The starting design was a 117-residue nanobody that sat against a patch of helices and loops on a Tyr recombinase domain-containing protein from Lactobacillales.

Target sequence: MQQVVLPIKDSNVLKEVQDTLLNNFKAGRRNYTIFQVGKATLLRVSDVMGLKLADIFNPDGSIKQNAFIHDRKTGKPNTLYLKPVQTELLLYRQWLLDHKLESAWLIQQNMNSEWLFPSTSRPDRPITEKQFYKIMARVGDLLGINYLGTHTMRKTGAYRVYTQSNYNIGLVMHLLNHSSEAMILTYLGLPGHDEMAGVLFI

Starting nanobody: EVQLVESGGGLVQPGRSLTLSCAASGFSSSLDLMGWYRQAPGKQRELVAAITATKISYADSVKGRFTISRDNAKNSIYLQMNSLRPEDTALYYCLALRLGATDTYYWGQGTQVTVSS

Predicted starting complex, target first:
């Protein structure tokens, strides 16, 4: 029976998922960085997949403090705050360079990828949502966790904002552009247990 | 403007050694990847050796005979070529990459290495 995708709430489980993303795949550094970026920026999966090198890096290779993109769903401009993932992006940048060494064919073909997260088999294209779904499903299989999916990174990021802001649900509503407190609680996987007082409290 | 200047090519006898140098100028920061390619007459350009901050890669045909090294302070790389063979005869190109807004590859003019008796 398939479960609804839920945030990762337990810090030990989060560490295991992140370690598994990093260490159990050929492109582990890419997969890990996708998750960290999605968790930190709260972007939808499609917007994470659509990030370009030019969105993230300055011409000199330094990381932009803020990235300006257009939201794929709405077409509106969106500004990303990258400081929380600066270390991860720098390590990933080094991985991309080392990957080019291991893929001498890319250099010989003078092949350029504009994508921050390229597909391993087709580097001229980004990794797809379907490919990332399979990665998250594999992590779930390895760890015996049945609630992981492509939305896990965004939901986990939102949950961490909620808990680390001293349960500031208004902040989460603002960041996710939601107007319903009840919908946010459902999104975070908080209601629906024996705490009827919590439900009536709303 | 980015420039790559190779030097150290020449005519040498088989079994001897040669050191190639490549100096990069026109940068405000370190280059991310530097390396050597070669092209023999009638053949495609092929990777010889490349280096990043953390990794080195060699073509199988030169492994154990050639050594790439880097001087970050001078933005320079070197290729020590030992036990040279006639099949190492080629035009040797320095290349550099700065990973940034887009991949940007820079190529030098090349330096000729000729191995013959």
């Amino acid at each position: 029976m398939q479960q609804v995708v839920l945030p990762i709430k337990d810090s030990n489980v989060l560490k295991e998922v992140q370690d598994t993303l990093l260490n159990n795949f050929k492109a582990g550094r890419r997969n890990y960085t996708i998750f960290q970026v999605g968790k930190a920026t709260l972007l939808r999966v499609s917007d994470v997949m659509g990030l370009k090198l030019a969105d993230i890096f300055n011409p000199d290779g330094s990381i932009k403090q803020n990235a300006f993109i257009h939201d794929r769903k709405t077409g509106k401009p969106n500004t990303l705050y990258l400081k929380p993932v600066q270390t991860e992006l720098l390590l990933y940048r080094q991985w991309l360079l080392d990957h080019k060494l291991e893929s001498a064919w890319l250099i010989q073909q003078n092949m350029n990828s504009e994508w921050l997260f390229p597909s391993t088999s087709r580097p001229d294209r980004p990794i797809t949502e379907k490919q990332f779904y399979k990665i998250m499903a594999r992590v779930g299989d390895l760890l015996g966790i049945n609630y992981l999916g492509t939305h896990t990174m965004r939901k986990t990021g939102a949950y961490r904002v909620y808990t680390q802001s001293n349960y500031n649900i208004g902040l989460v509503m603002h960041l996710l552009n939601h107007s319903s407190e009840a919908m946010i609680l459902t999104y975070l996987g908080l209601p629906g247990h024996d705490e009827m007082a919590g439900v009536l409290f709303i | 403007e980015v420039q790559l200047v190779e030097s150290g090519g020449g005519l040498v006898q088989p079994g001897r050694s040669l050191t190639l140098s490549c100096a990069a100028s026109g940068f405000s920061s370190s280059l991310d990847l530097m390396g050597w390619y070669r092209q023999a007459p009638g053949k495609q350009r092929e990777l010889v050796a490349a280096i990043t901050a953390t990794k080195i890669s060699y073509a199988d045909s030169v492994k154990g005979r050639f050594t790439i090294s880097r001087d970050n302070a001078k933005n320079s790389i070197y290729l020590q070529m030992n036990s040279l063979r006639p099949e190492d005869t080629a035009l040797y190109y320095c290349l550099a990459l700065r990973l940034g807004a887009t991949d940007t590859y820079y190529w030098g003019q090349g330096t000729q290495v000729t191995v013959s008796s």

All structures here were computed, so every effect on binding is a prediction rather than a measurement. Numbering runs sequentially along each chain, not by an antibody scheme.

All three CDRs met the target's largely helical stretch from R93 to E102. CDR3 also reached the target's A54, P59 and D60, while framework Y37 lay against target I107 and Q108. Each mutant was compared with the template, meaning the best design up to that point.

D32R in CDR1 ranked far lower than the start. The aspartate had formed a salt bridge with target R93 and rested on L97, whereas the mutant could not be docked reliably. Facing R93 with another positive charge probably turned attraction into repulsion.

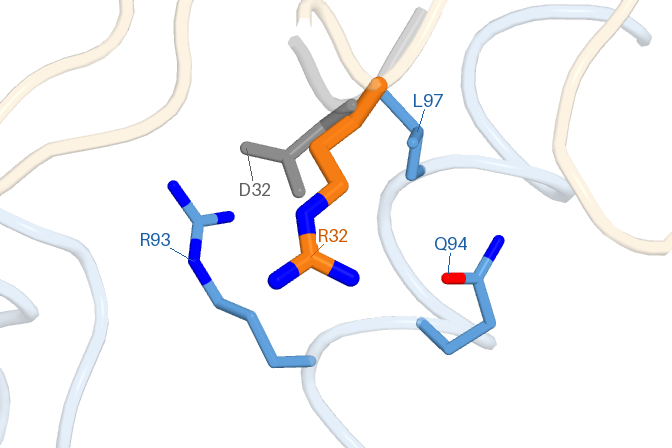
D32R is shown with the old side chain in gray, the new one in orange, and target R93, Q94 and L97 in blue. In every panel, a dashed line is a polar contact in that particular model; the text counts only contacts that most of the models share.

T52W in CDR2 was predicted to bind far worse. The threonine had nestled against target L97 and L101 while hydrogen bonding to D98. Tryptophan gave no trustworthy pose, plausibly because it removed the hydroxyl and overfilled the space.

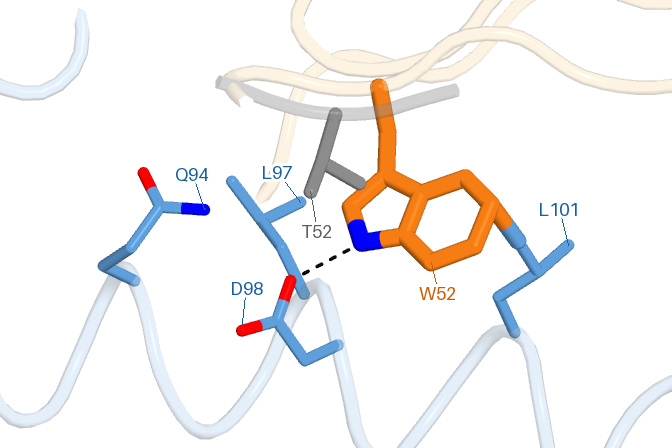
T52W is shown with target Q94, L97, D98 and L101.

G100L in CDR3 probably ranked lower. The glycine had skimmed target L53, R93 and the loop around P59. Leucine leaned on P59 and binder S29 picked up target D60, but binder L97 left target K100. Making room for a side chain may have nudged CDR3 out of place.

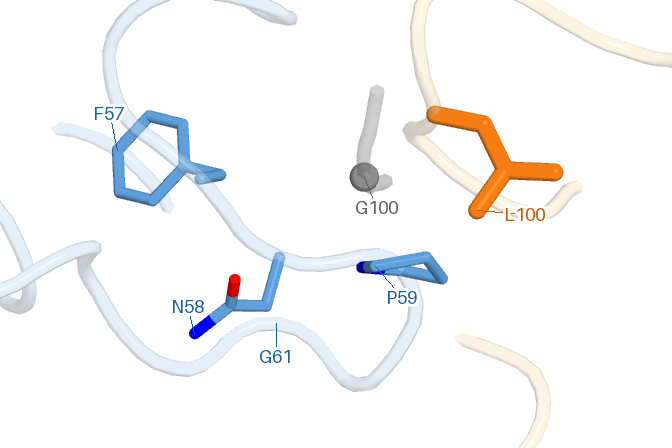
G100L appears beside target F57, N58, P59 and G61.

With L95Y, at the base of CDR3, predicted binding was worse. The leucine had only grazed target I107, and tyrosine found no stable partner. So small a contact change does not really explain the drop.

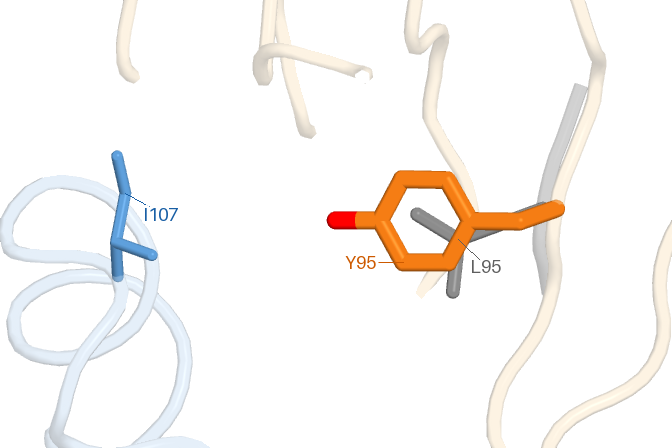
L95Y is shown with target I107.

The CDR3 swap L99D ranked lower. Leucine had lain against target R93, L96 and L97, with a backbone hydrogen bond to R93. Aspartate kept none of this and the nanobody sat differently, suggesting that this greasy surface was a poor home for a carboxylate, even near an arginine.

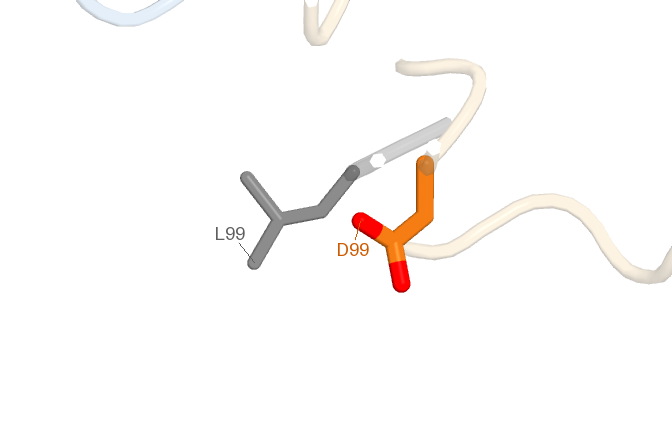
L99D is shown with the old binder laid onto the new pose.

T52Y ranked far lower. The threonine's fit against target L97, D98 and L101 gave way to a complex too uncertain to interpret. Tyrosine has a hydroxyl but holds it much farther out, so together with tryptophan it pointed to a size limit here.

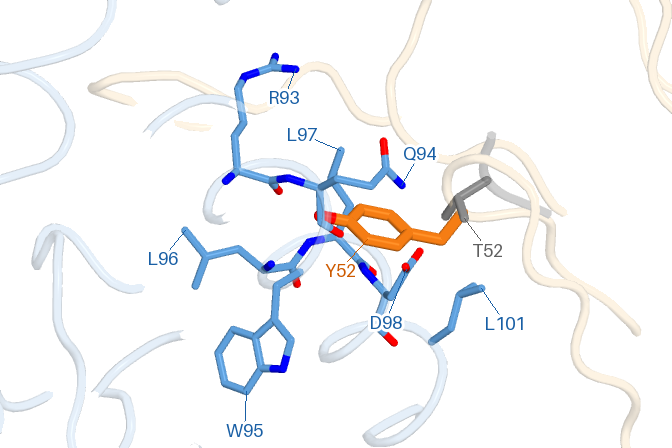
T52Y is laid onto the earlier design's pose, with target R93 through D98 and L101.

R98F in CDR3 was predicted to bind far better and became the template. Both side chains rested on target D60, and the gain elsewhere was a hydrogen bond from binder Y105 to target K100. Arginine had made no salt bridge with D60, so a neutral ring may have covered that spot without the cost of stripping water from a charge. The contacts alone hardly account for the size of the effect.

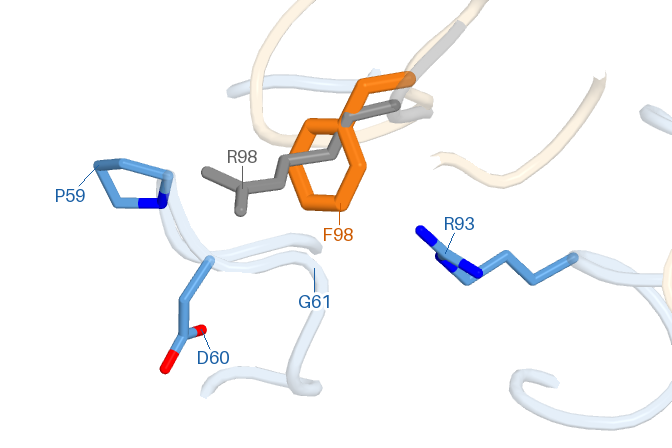
R98F appears with target P59, D60, G61 and R93.

On the R98F template, S57K in CDR2 ranked about the same and was not kept. Lysine retained serine's contact with target L101, reached E102 and hydrogen bonded to its backbone. Meanwhile binder Y105 lost its bond to target K100, perhaps cancelling the benefit.

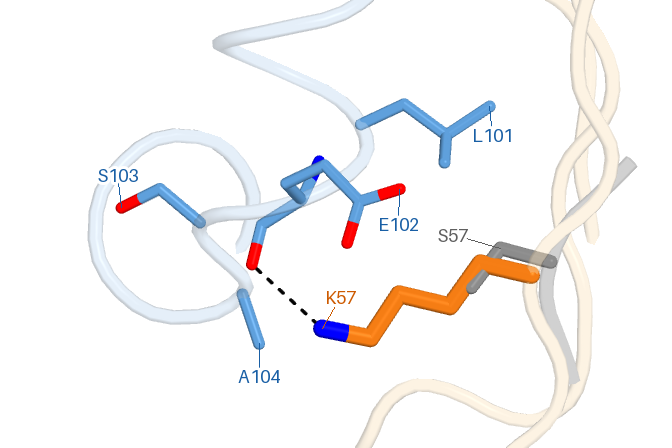
S57K is shown with target L101, E102, S103 and A104.

D103I in CDR3 ranked higher, making R98F/D103I the template. The aspartate had held a salt bridge with target K100 and a hydrogen bond to the S113 backbone. Isoleucine gave those up, stayed against K100 and added target L53. Surface salt bridges often contribute little because water competes for both partners, so nonpolar contact with leucine and the lysine's carbon chain may have been worth more.

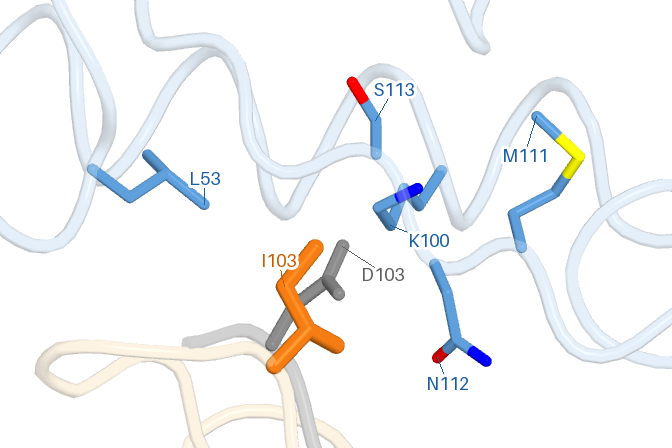
D103I appears with target L53, K100, M111, N112 and S113.

Y105R in CDR3 left predicted binding essentially unchanged, and tyrosine stayed. In this template its ring lay on target N110 and M111, with a hydrogen bond to the M111 backbone. Arginine bonded to target N112 instead, while framework Y37 and L47 lost target Q108 and A104, respectively. This area seemed to tolerate alternative arrangements.

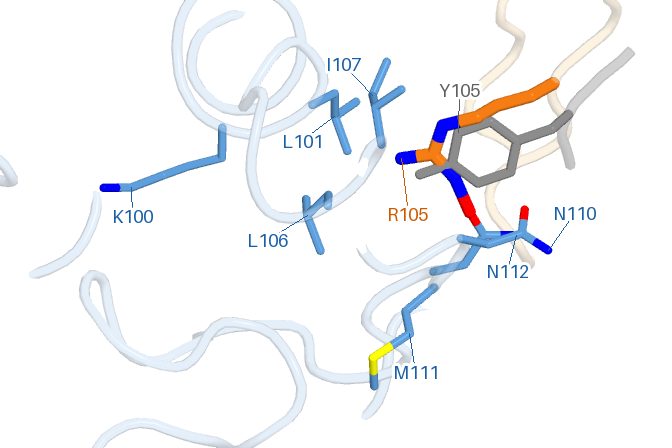
Y105R is shown among target residues including K100, I107, N110, M111 and N112.

The L99F mutant was predicted to bind worse. Phenylalanine preserved the leucine's contacts with target L53, R93, L96 and L97 and added F57. Binder K55 also gained target L101, and the backbone of binder I103 bonded to target N112. These gains do not explain the result, though the ring may have strained the fit. Given L99D as well, the site appeared to select for both shape and hydrophobicity.

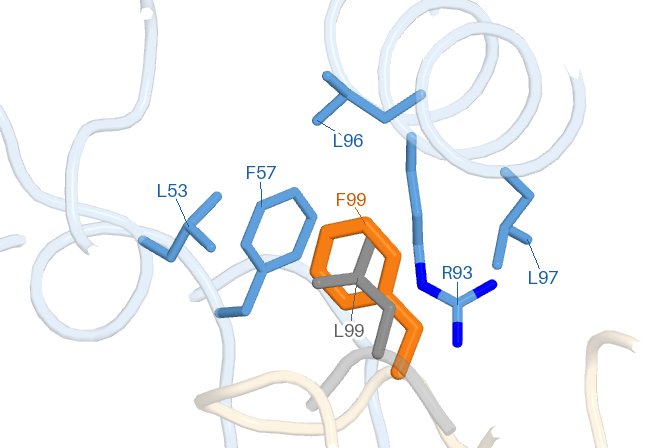
L99F appears with target L53, F57, R93, L96 and L97.

S57K, this time on R98F/D103I, ranked higher and joined the template. Where serine had simply touched target L101, lysine also hydrogen bonded to that residue's backbone. Binder Y105 gained target Q109, while framework Y37 and R45 let go of target Q108. Lysine's reach suits an exposed carbonyl, but since the same swap had been neutral before, its value apparently depended on the rest of the interface.

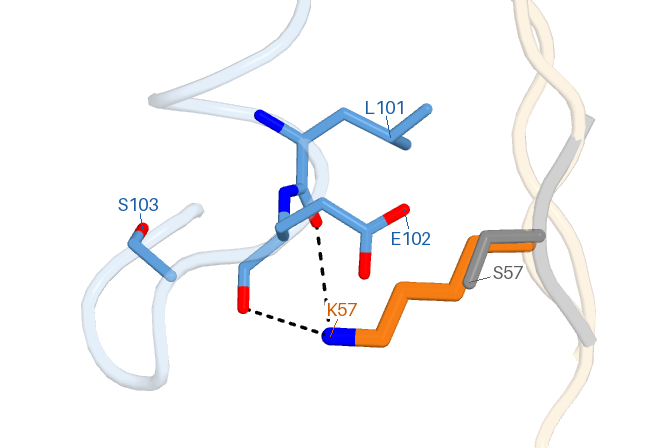
S57K is shown with target L101, E102 and S103.

L31F in CDR1 ranked lower than the S57K/R98F/D103I template. Neither side chain consistently touched the target, so the effect was probably indirect, perhaps through loop shape. Binder L97 and Y105 lost their hold on target K100, and Y105 also left Q109. A salt bridge from binder K55 to target E102, plus contact between binder I103 and K100, evidently did not compensate.

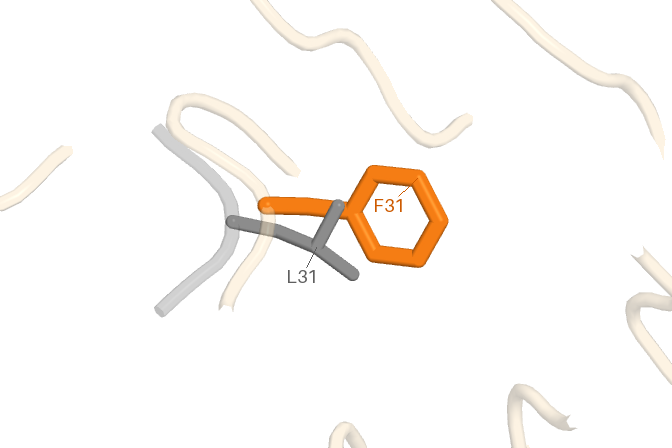
L31F is shown in close-up.

The reversion F98R was predicted to bind worse. Phenylalanine had covered target D60 and G61, whereas arginine merely brushed P59, and neighboring binder L99 traded target L53 for F57. This supported the idea that the ring seated CDR3 against the target loop, and F98 stayed.

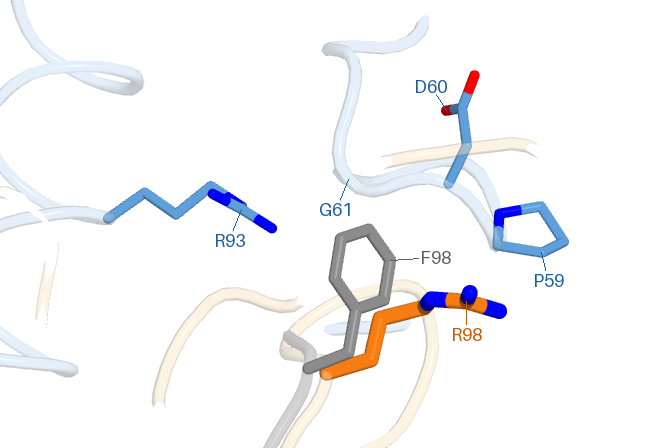
F98R appears with target P59, D60, G61 and R93.

I51V in CDR2 made no real difference to the ranking and was set aside. Both residues only just reached target L101, so trimming a methyl group presumably changed little.

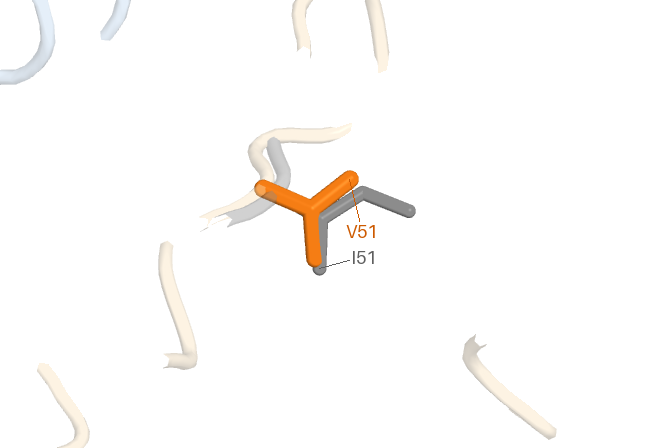
I51V is shown in close-up.

A53S in CDR2 ranked level with the template and was not carried forward. Serine turned alanine's glancing contact with target Q94 into a hydrogen bond, which may have only replaced bonds that both groups would otherwise make with water.

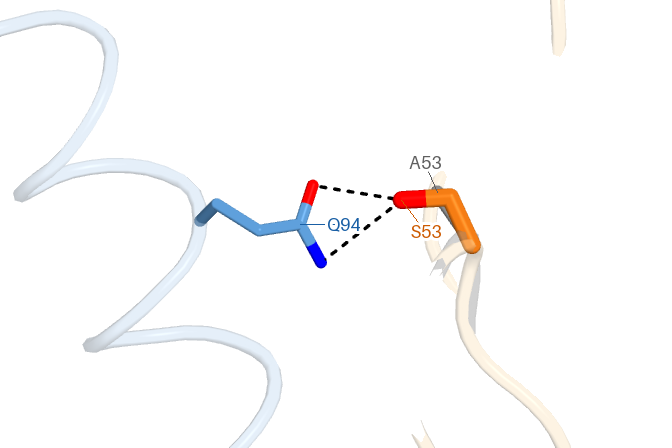
A53S is shown with target Q94.

The best design overall was S57K/R98F/D103I, which ranked far higher than the start and had a confidently modeled interface.

Final nanobody: EVQLVESGGGLVQPGRSLTLSCAASGFSSSLDLMGWYRQAPGKQRELVAAITATKIKYADSVKGRFTISRDNAKNSIYLQMNSLRPEDTALYYCLALFLGATITYYWGQGTQVTVSS

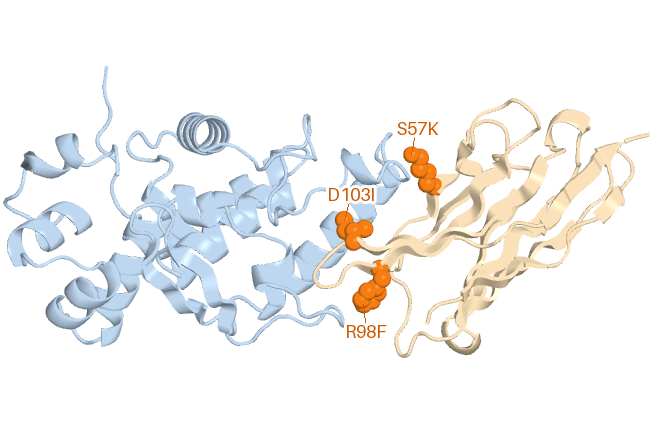
The whole final complex is shown with the target in pale blue, the binder in pale orange, and side chains that differ from the start as orange spheres.

Against this target, the predictions favored a hydrophobic CDR3: phenylalanine at 98 over target D60 and G61, leucine at 99 against target L53, R93, L96 and L97, and isoleucine at 103 beside L53. Around that, they favored an acid at binder position 32 to pair with target R93, and a small hydrogen-bonding residue at 52 facing target D98. With I103 in place, they also preferred lysine at 57, reaching the target's L101 backbone. Binder positions 51, 53 and 105 tolerated the swaps tried.

On the binder, the models argued against a positive charge at 32, the charged residues tried at 98, 99 and 103, aromatic replacements at 31, 52, 95 and 99, and probably bulk at 100. They also gave reason to distrust an added contact as evidence on its own, since several mutants gained one without ranking any higher.